A nanobody against a CopY family transcriptional regulator

Let us begin with the surface that the binder covers. Our target is a CopY family transcriptional regulator, and the patch in question runs from a loop, across neighbouring strands, and along another loop onto a helix. Its chemistry is mixed: alanine, proline, valine and methionine offer nonpolar surface, acidic side chains and an arginine lie among them, and stretches of backbone are open to hydrogen bonding.

The target sequence is: MPNLGELERSVMNVLWDAADPLSVREVQDALGDRDLAYTTVMTVLDRLGGKDMVDRERDGRAFRYVARMTRDAATSEVLHAALDASGDRTSALLHFARTVDPSEAAALRAVLAEIEAADDSA

The starting binder, a nanobody, is: ELQLVESGGGLVQAGGSLTVSCAASGFTVGDYHMHWSRQAPGKERELVATILIQGITRYADTVKGRFTISRDNAKNTLYLQMNSLKPEDTAMYYCARSRRIDLDGAYWGQGTQVTVSG

Modelled complex:
């Protein structure tokens, strides 16, 4: 994820948890315990658009907002960007791998096995 | 490497049914908005169906009620089930991935031909 402020993360979680694209009012209502102004929510959604986290579509005179990808996909893009920025992807990956816990290691082995099986089928 | 490979096209008689498939690699089909579009000879490409990351499906008016978009994350495959086919449905059918609700900047497959006779 890009650097998201606390309120930006809260809005993204609302969008990721929603079954449908949401209007500004619907996002505001989902964050109702925070007592946010409509214009504050609209400004946050606009900033998230500038960070490539949300897209919008016209619904009559208003916009509805949707996350551009899943939470996991957005996280994966940030991880890839960090690896690209490291200057040595392999070294960064090996260093990270030495710090994963056993359950994470098992999950990684399982996914790598699936990828290898798919390659053999190609 | 990103790939989208359509298959399952062919010749079918009017009133018949056909399912086309799009196998994806390099990403998970459930993680992005996915689409089917089609292009008939001499015509512009037409958006046919969309499935959003939330699972919401959308259809062009010309196919609503006859076509169904779906995906199978375990097989990493997008589907278009086409029923009650008409000669007007004859086209090259393309799978697409996008980060936008619309097709701006979408990544496209090479297409599979569907021909409806009669």
């Amino acid at each position: 994820m890009p650097n998201l402020g606390e309120l930006e993360r809260s809005v993204m979680n609302v969008l990721w948890d929603a079954a449908d694209p949401l209007s500004v009012r619907e996002v505001q209502d989902a964050l109702g315990d925070r007592d946010l102004a409509y214009t504050t929510v609209m400004t946050v959604l606009d900033r998230l658009g500038g960070k490539d986290m949300v897209d919008r579509e016209r619904d009559g005179r208003a916009f509805r907002y949707v996350a551009r990808m899943t939470r996991d996909a957005a996280t994966s893009e940030v991880l890839h960007a960090a690896l690209d920025a490291s200057g040595d992807r392999t070294s960064a990956l090996l260093h990270f791998a030495r710090t994963v816990d056993p359950s994470e290691a098992a999950a990684l082995r399982a996914v790598l096995a699936e990828i290898e099986a798919a390659d053999d089928s190609a | 490497e990103l790939q989208l490979v359509e298959s399952g096209g062919g010749l079918v008689q009017a009133g018949g049914s056909l399912t086309v498939s799009c196998a994806a690699s390099g990403f998970t089909v459930g993680d992005y908005h996915m689409h089917w579009s089609r292009q008939a000879p001499g015509k512009e490409r037409e958006l046919v169906a969309t499935i959003l990351i939330q699972g919401i499906t959308r259809y062009a008016d010309t196919v609503k009620g006859r076509f169904t978009i779906s995906r199978d994350n375990a097989k990493n495959t997008l589907y278009l089930q086409m029923n009650s086919l008409k000669p007007e449905d004859t086209a090259m059918y393309y799978c697409a991935r996008s980060r936008r609700i619309d097709l701006d900047g979408a990544y496209w497959g090479q297409g599979t031909q569907v021909t409806v006779s009669g």

Every structure and outcome here is a computed view of the interface, and none comes from a laboratory measurement. Residues are numbered sequentially along each chain, without an antibody numbering scheme.

At the start, all three of the nanobody's binding loops, the CDRs, reach the target. In CDR1, Asp31 and Tyr32 lie against the target's stretch from Met69 to Glu77. In CDR2, Ile53 meets the target's Ala67, Met69 and Thr70, Gln54 and Ile56 cover its loop from Ala19 to Pro21, and Arg58 pairs with its Glu57. In CDR3, Arg99, Arg100 and Ile101 gather around the target's Asp55 and Arg68. Each step makes a mutation in the best design so far, which we will call the template, and is judged against it.

Step 1. We start with Q54E in CDR2, which is far inferior by the score. In the template, Gln54 rests against the target's Ala19, whereas the variant cannot be placed on the target with confidence. Glutamate has nearly the same shape as glutamine, so charge is the natural suspect: the target's Asp20 is next along that loop and may repel it. We keep glutamine.

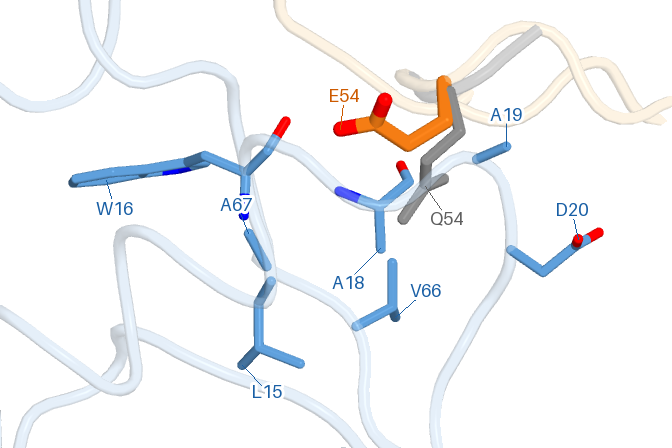
Q54E laid onto the template's pose near the target's Ala18, Ala19 and Asp20, with the old side chain gray, the new one orange and target residues blue. In every panel, a dashed line is a polar contact in that particular model; a bond that most other predictions lack is treated as absent in the text.

Step 2. R100W, in CDR3, gives a design that the score rates as greatly inferior. Arg100 lies against the target's Asp55, but also close to the like charge of its Arg68. You might expect removing that repulsion to help, yet with tryptophan no reliable pose emerges. Perhaps the positive charge is useful beside Asp55, or the broad, rigid ring does not fit where a flexible chain does.

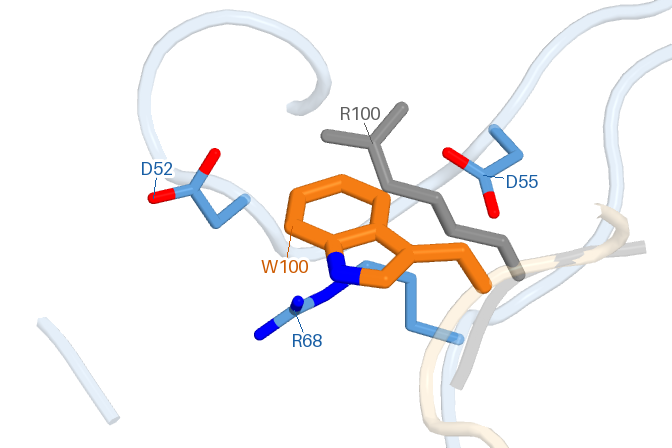
R100W with the target's Asp52, Asp55 and Arg68.

Step 3. In CDR1 we make D31S, and by the score it is far inferior. Asp31 touches the target's Thr70 and Ala73, and it hydrogen bonds to Thr70 both backbone to backbone and through its side chain. With serine, the binder's position becomes uncertain. Serine can form hydrogen bonds too, so the likely lesson is that this site depends on aspartate's particular reach or charge.

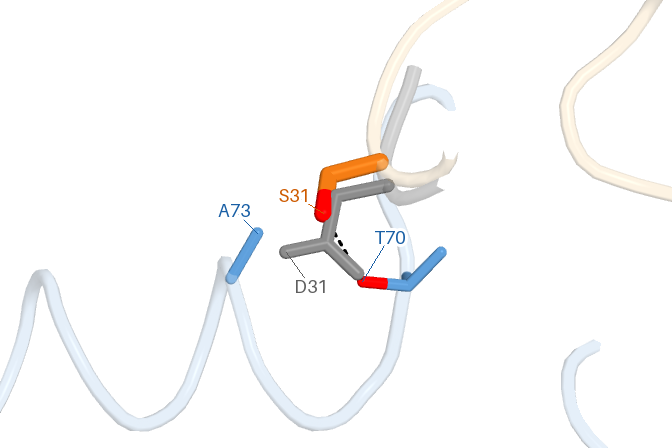
D31S beside the target's Thr70 and Ala73.

Step 4. R100K, back in CDR3, comes out about level with the template. Lysine lies against the target's Asp55 as arginine does, and it now touches Arg68 as well, with the like charges still close. Set beside the tryptophan result, this suggests that a flexible, positive side chain suits the position. As there is no clear gain, Arg100 stays.

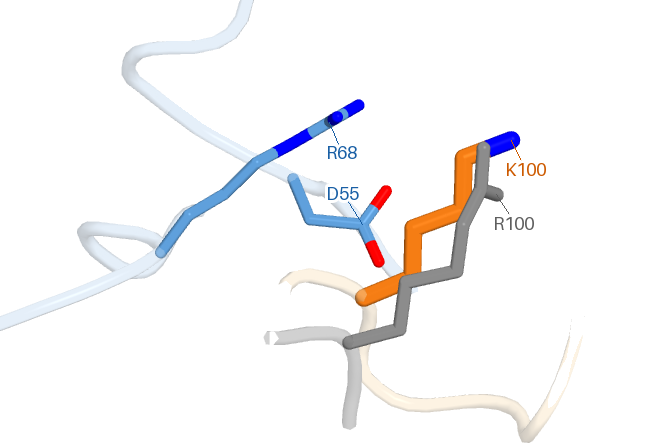
R100K with the target's Asp55 and Arg68.

Step 5. The CDR2 mutation I53H proves far inferior by the score. Ile53 nestles against the target's Ala67, Met69 and Thr70, and the histidine variant has no trustworthy pose to compare with that. A flat, polar ring is probably a poor substitute for a branched hydrocarbon on this largely nonpolar spot.

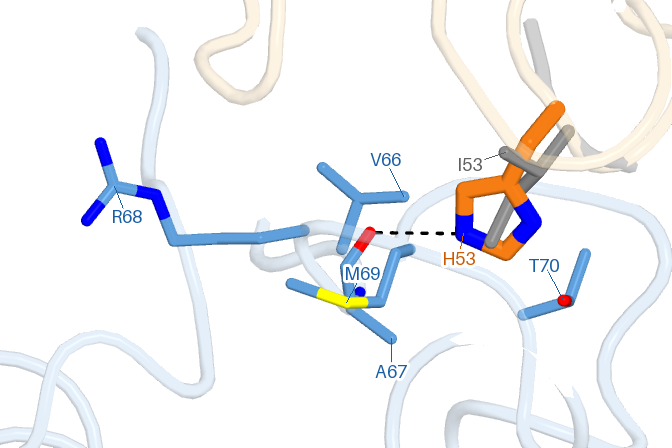
I53H against the target's stretch from Val66 to Thr70.

Step 6. At the same position, I53V is inferior by the score, though less severely than histidine. Here too, the isoleucine's contacts with the target's Ala67, Met69 and Thr70 give way to an uncertain placement. Valine keeps the nonpolar character and the branching but is one carbon shorter, so the site appears to need reach as well as the appropriate chemistry. Isoleucine remains.

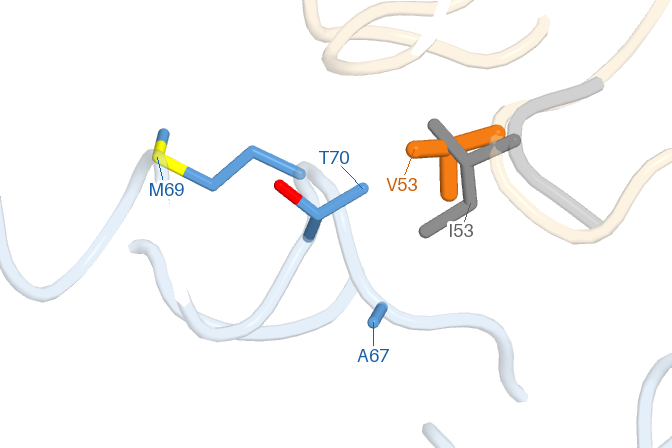
I53V with the target's Ala67, Met69 and Thr70.

Step 7. With R58Y, also in CDR2, the score marks the design as inferior. Arg58 forms a salt bridge with Glu57 on a strand of the target. Tyrosine could donate a hydrogen bond, but it has no positive charge to offer, and the variant finds no dependable pose. Loss of the charge pair is the simplest reading.

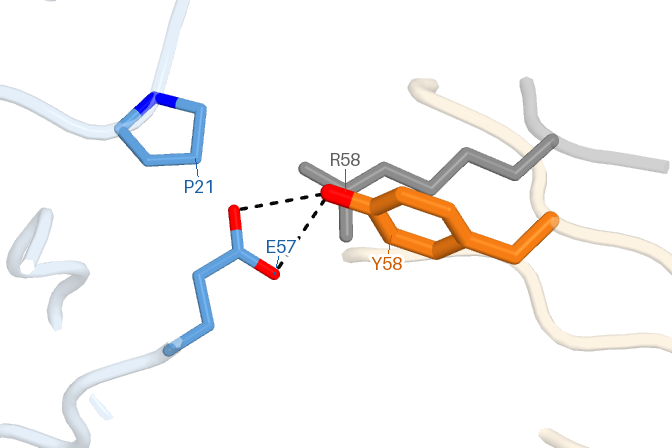
R58Y near the target's Pro21 and Glu57.

Step 8. Now take Y32K in CDR1, which is inferior by a wide margin on the score. Tyr32 leans on the target's Met69 and Ala73 and hydrogen bonds to its Glu77. On paper, lysine could pair with that glutamate, but the prediction does not settle on a complex. Presumably a thin, charged chain cannot replace the broad face of a ring against methionine and alanine.

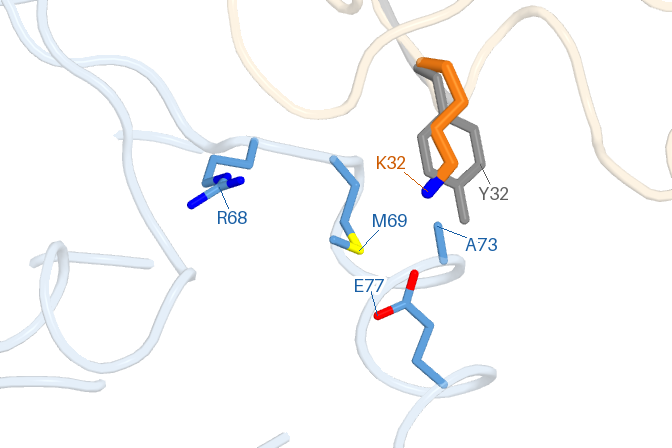
Y32K laid onto the template's pose, with the target's Arg68, Met69, Ala73 and Glu77.

Step 9. I56W, in CDR2, is far inferior to the template by the score. Ile56 sits against the target's Asp20 and Pro21. Aromatic rings often stack well on proline, yet the tryptophan variant cannot be positioned reliably. Its bulk may be too much beside this loop, although we have no new contacts to confirm that.

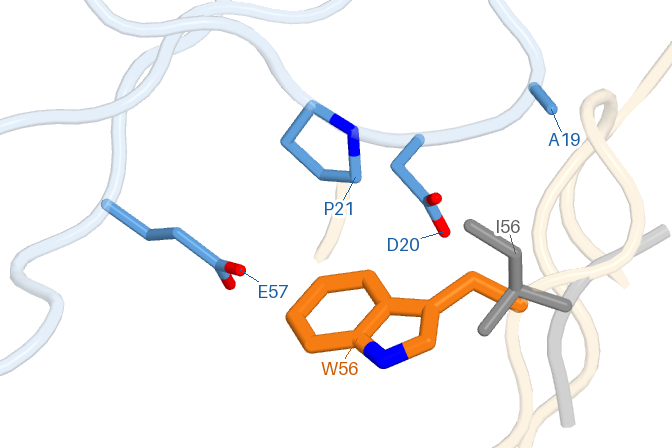
I56W with the target's Ala19, Asp20, Pro21 and Glu57.

Step 10. We revisit CDR2 position 54 with Q54I, and the score finds it greatly inferior. Glutamine's contact with the target's Ala19 might seem to invite a hydrophobic residue, but isoleucine leaves the pose in doubt. Charge alone therefore cannot explain both results at this position. A neutral, polar amide may be what suits the loop, since it can donate a hydrogen bond and neither replacement side chain can.

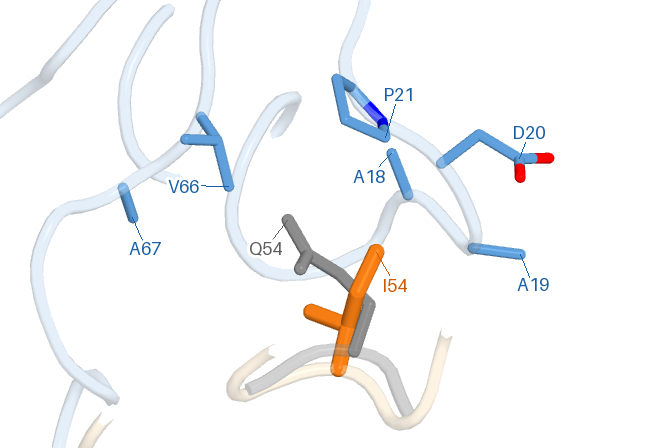
Q54I laid onto the template's pose, near the target's Ala18 to Pro21, Val66 and Ala67.

Step 11. R99S, in CDR3, is superior by the score. Arg99 makes a backbone hydrogen bond to the target's Arg68, lies against that residue, and forms a salt bridge with its Glu77. Serine keeps only the backbone hydrogen bond, and the binder's Tyr32 also loses touch with the target's Ala73. Lost contacts do not explain a gain. One possibility is that removing a large positive side chain from beside Arg68 is worth more than the salt bridge. The Ser99 design becomes the template.

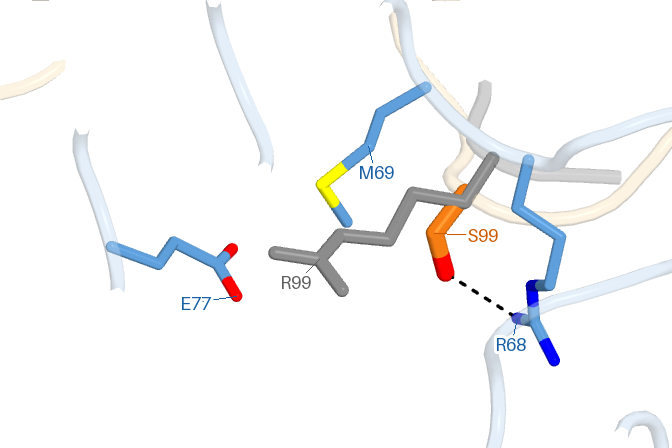
R99S with the target's Arg68, Met69 and Glu77.

Step 12. On this template, I101L in CDR3 leaves the score essentially unchanged. Both side chains lie against the target's Asp55, Glu57 and Val66. The backbone hydrogen bond from Ile101 to Asp55 disappears with leucine, while the binder's Tyr32 regains its contact with the target's Ala73. These changes may offset each other, or may simply matter little. We keep Ile101.

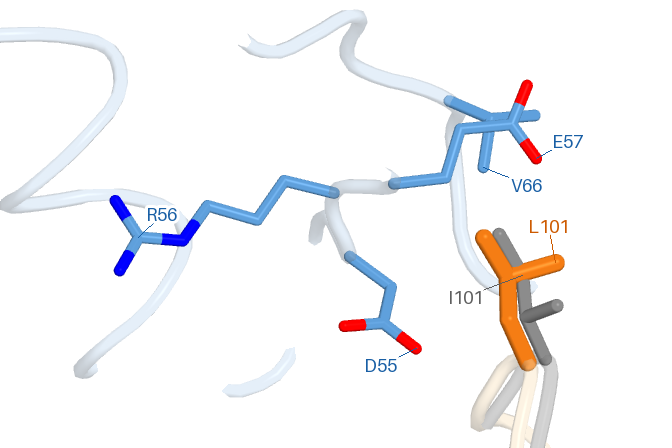
I101L with the target's Asp55, Arg56, Glu57 and Val66.

Step 13. D31I takes us back to CDR1 and is far inferior by the score. Where aspartate hydrogen bonds to the target's Thr70 and touches its Ala73, isoleucine yields no convincing arrangement. Its side chain cannot form hydrogen bonds, and extra nonpolar surface apparently does not compensate.

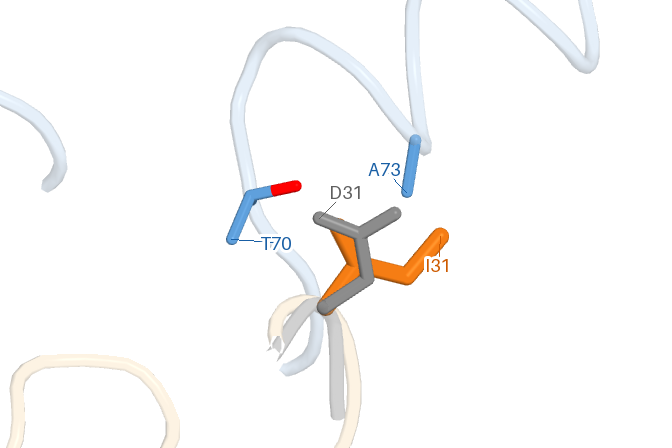
D31I laid onto the template's pose beside the target's Thr70 and Ala73.

Step 14. D31Q, at the same site, is likewise far inferior by the score. Glutamine is polar, but it is neutral and longer than aspartate, and the pose with its hydrogen bonds to the target's Thr70 is no longer predicted with confidence. With serine, isoleucine and glutamine all faring badly, we can infer a preference for a short carboxylate. That would make sense near the start of a helix, where negative charge is often favorable.

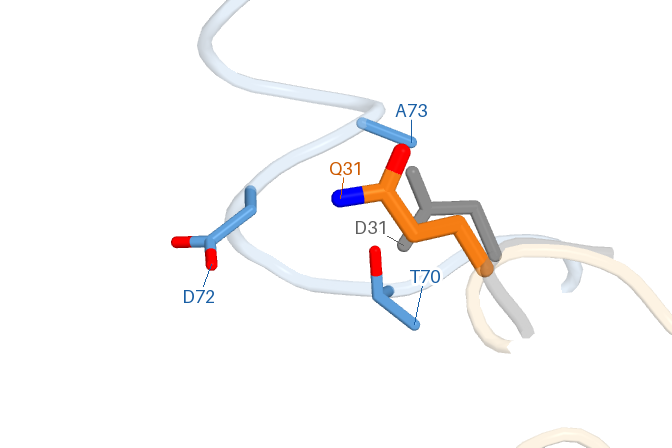
D31Q with the target's Thr70, Asp72 and Ala73.

Step 15. Further along CDR1 we make H33L, and by the score it is far superior. His33 touches the target's Val66 and hydrogen bonds to the backbone of its Ala67. Leu33 instead lies against the target's Asp55 and Arg68, and its backbone hydrogen bonds to the backbone of Arg68. The effects spread through the binder: Tyr32 regains the target's Ala73, Gln54 gains a hydrogen bond to the backbone of the target's Ala18, and Arg97 takes over from Ser99 in making a backbone hydrogen bond to Arg68. Changes in all three loops suggest that leucine lets the whole binder settle differently against the target's backbone. We carry Leu33 forward in the new template.

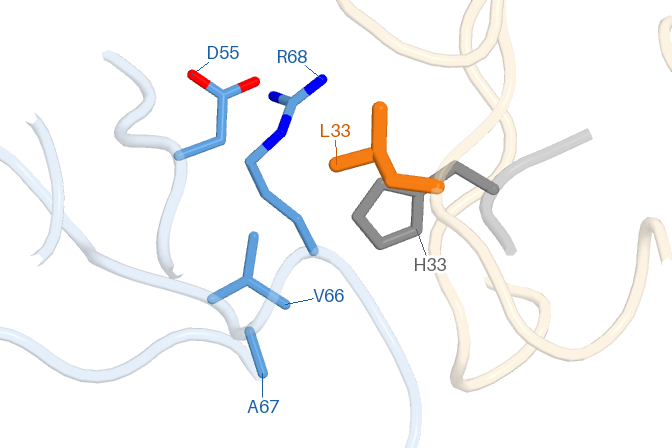
H33L with the target's Asp55, Val66, Ala67 and Arg68.

Step 16. T28I, also in CDR1, scores on a par with the template. Neither threonine nor isoleucine makes a lasting contact with the target, which is probably why trading a polar side chain for a nonpolar one matters so little. Thr28 is retained.

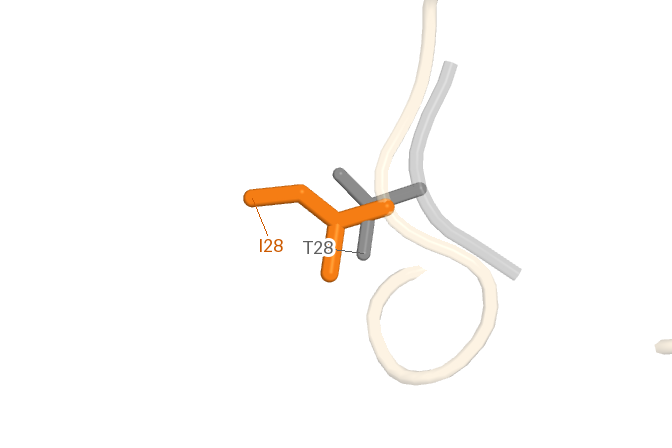
T28I, with no target residue near enough to be drawn.

Step 17. For Y32F in CDR1, the score is about the same as the template's. Tyr32 here touches the target's Met69, Ala73 and Glu77 and hydrogen bonds to that glutamate. Phenylalanine, lacking the hydroxyl, keeps only Met69 and Ala73, and the backbone hydrogen bond from the binder's Arg97 to the target's Arg68 is lost too. Recalling the lysine result, albeit on an earlier template, we can infer that the ring matters more than the hydroxyl. Tyrosine stays.

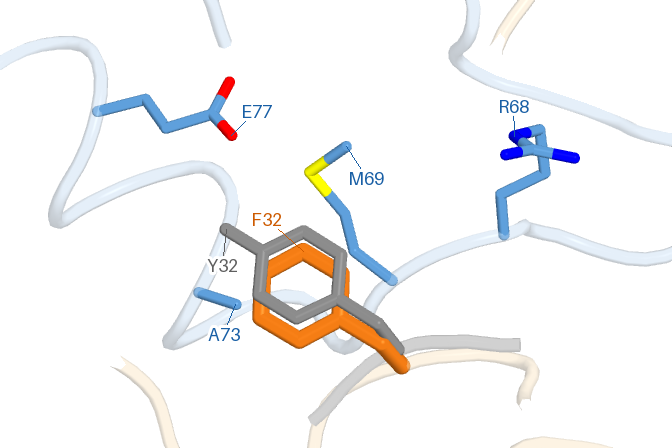
Y32F with the target's Arg68, Met69, Ala73 and Glu77.

The best design overall is therefore H33L+R99S. It is far superior to the starting nanobody by the score, and its interface is predicted with moderate confidence.

Its sequence is: ELQLVESGGGLVQAGGSLTVSCAASGFTVGDYLMHWSRQAPGKERELVATILIQGITRYADTVKGRFTISRDNAKNTLYLQMNSLKPEDTAMYYCARSSRIDLDGAYWGQGTQVTVSG

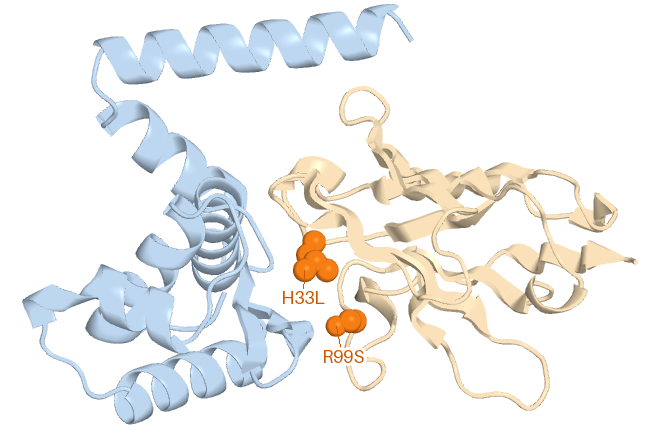
The whole final complex, with the target pale blue, the binder pale orange and the side chains changed by H33L+R99S shown as orange spheres.

So what does this target want from a binder? The predictions favor a CDR1 that hydrogen bonds to the target's backbone at Arg68 and Thr70, with aspartate at binder position 31, an aromatic ring at 32 over the target's Met69 and Ala73, and leucine in preference to histidine at 33.

In CDR2, they favor isoleucine at 53 against the target's Ala67, Met69 and Thr70, glutamine at 54 beside its Ala18 and Ala19, and arginine at 58 opposite its Glu57. The binder's Leu52 also covers the target's Pro21 and Val66. In CDR3, Arg97 pairs with the target's Glu77, and both Arg97 and Ser98 hydrogen bond to its Arg68. No step varies 52, 97 or 98, so their preferences remain open. Serine is favored over arginine at 99, while lysine is tolerated at 100 and leucine at 101, although these positions, like 56, are not among the final design's modelled contacts.

The predictions argue against tryptophan at 56 or 100, a shorter or polar residue at 53, an acidic or nonpolar one at 54, lysine at 32, and giving up the charge at 31 or 58. On the whole, they favor side chains that fit this surface closely and allow the two backbones to meet.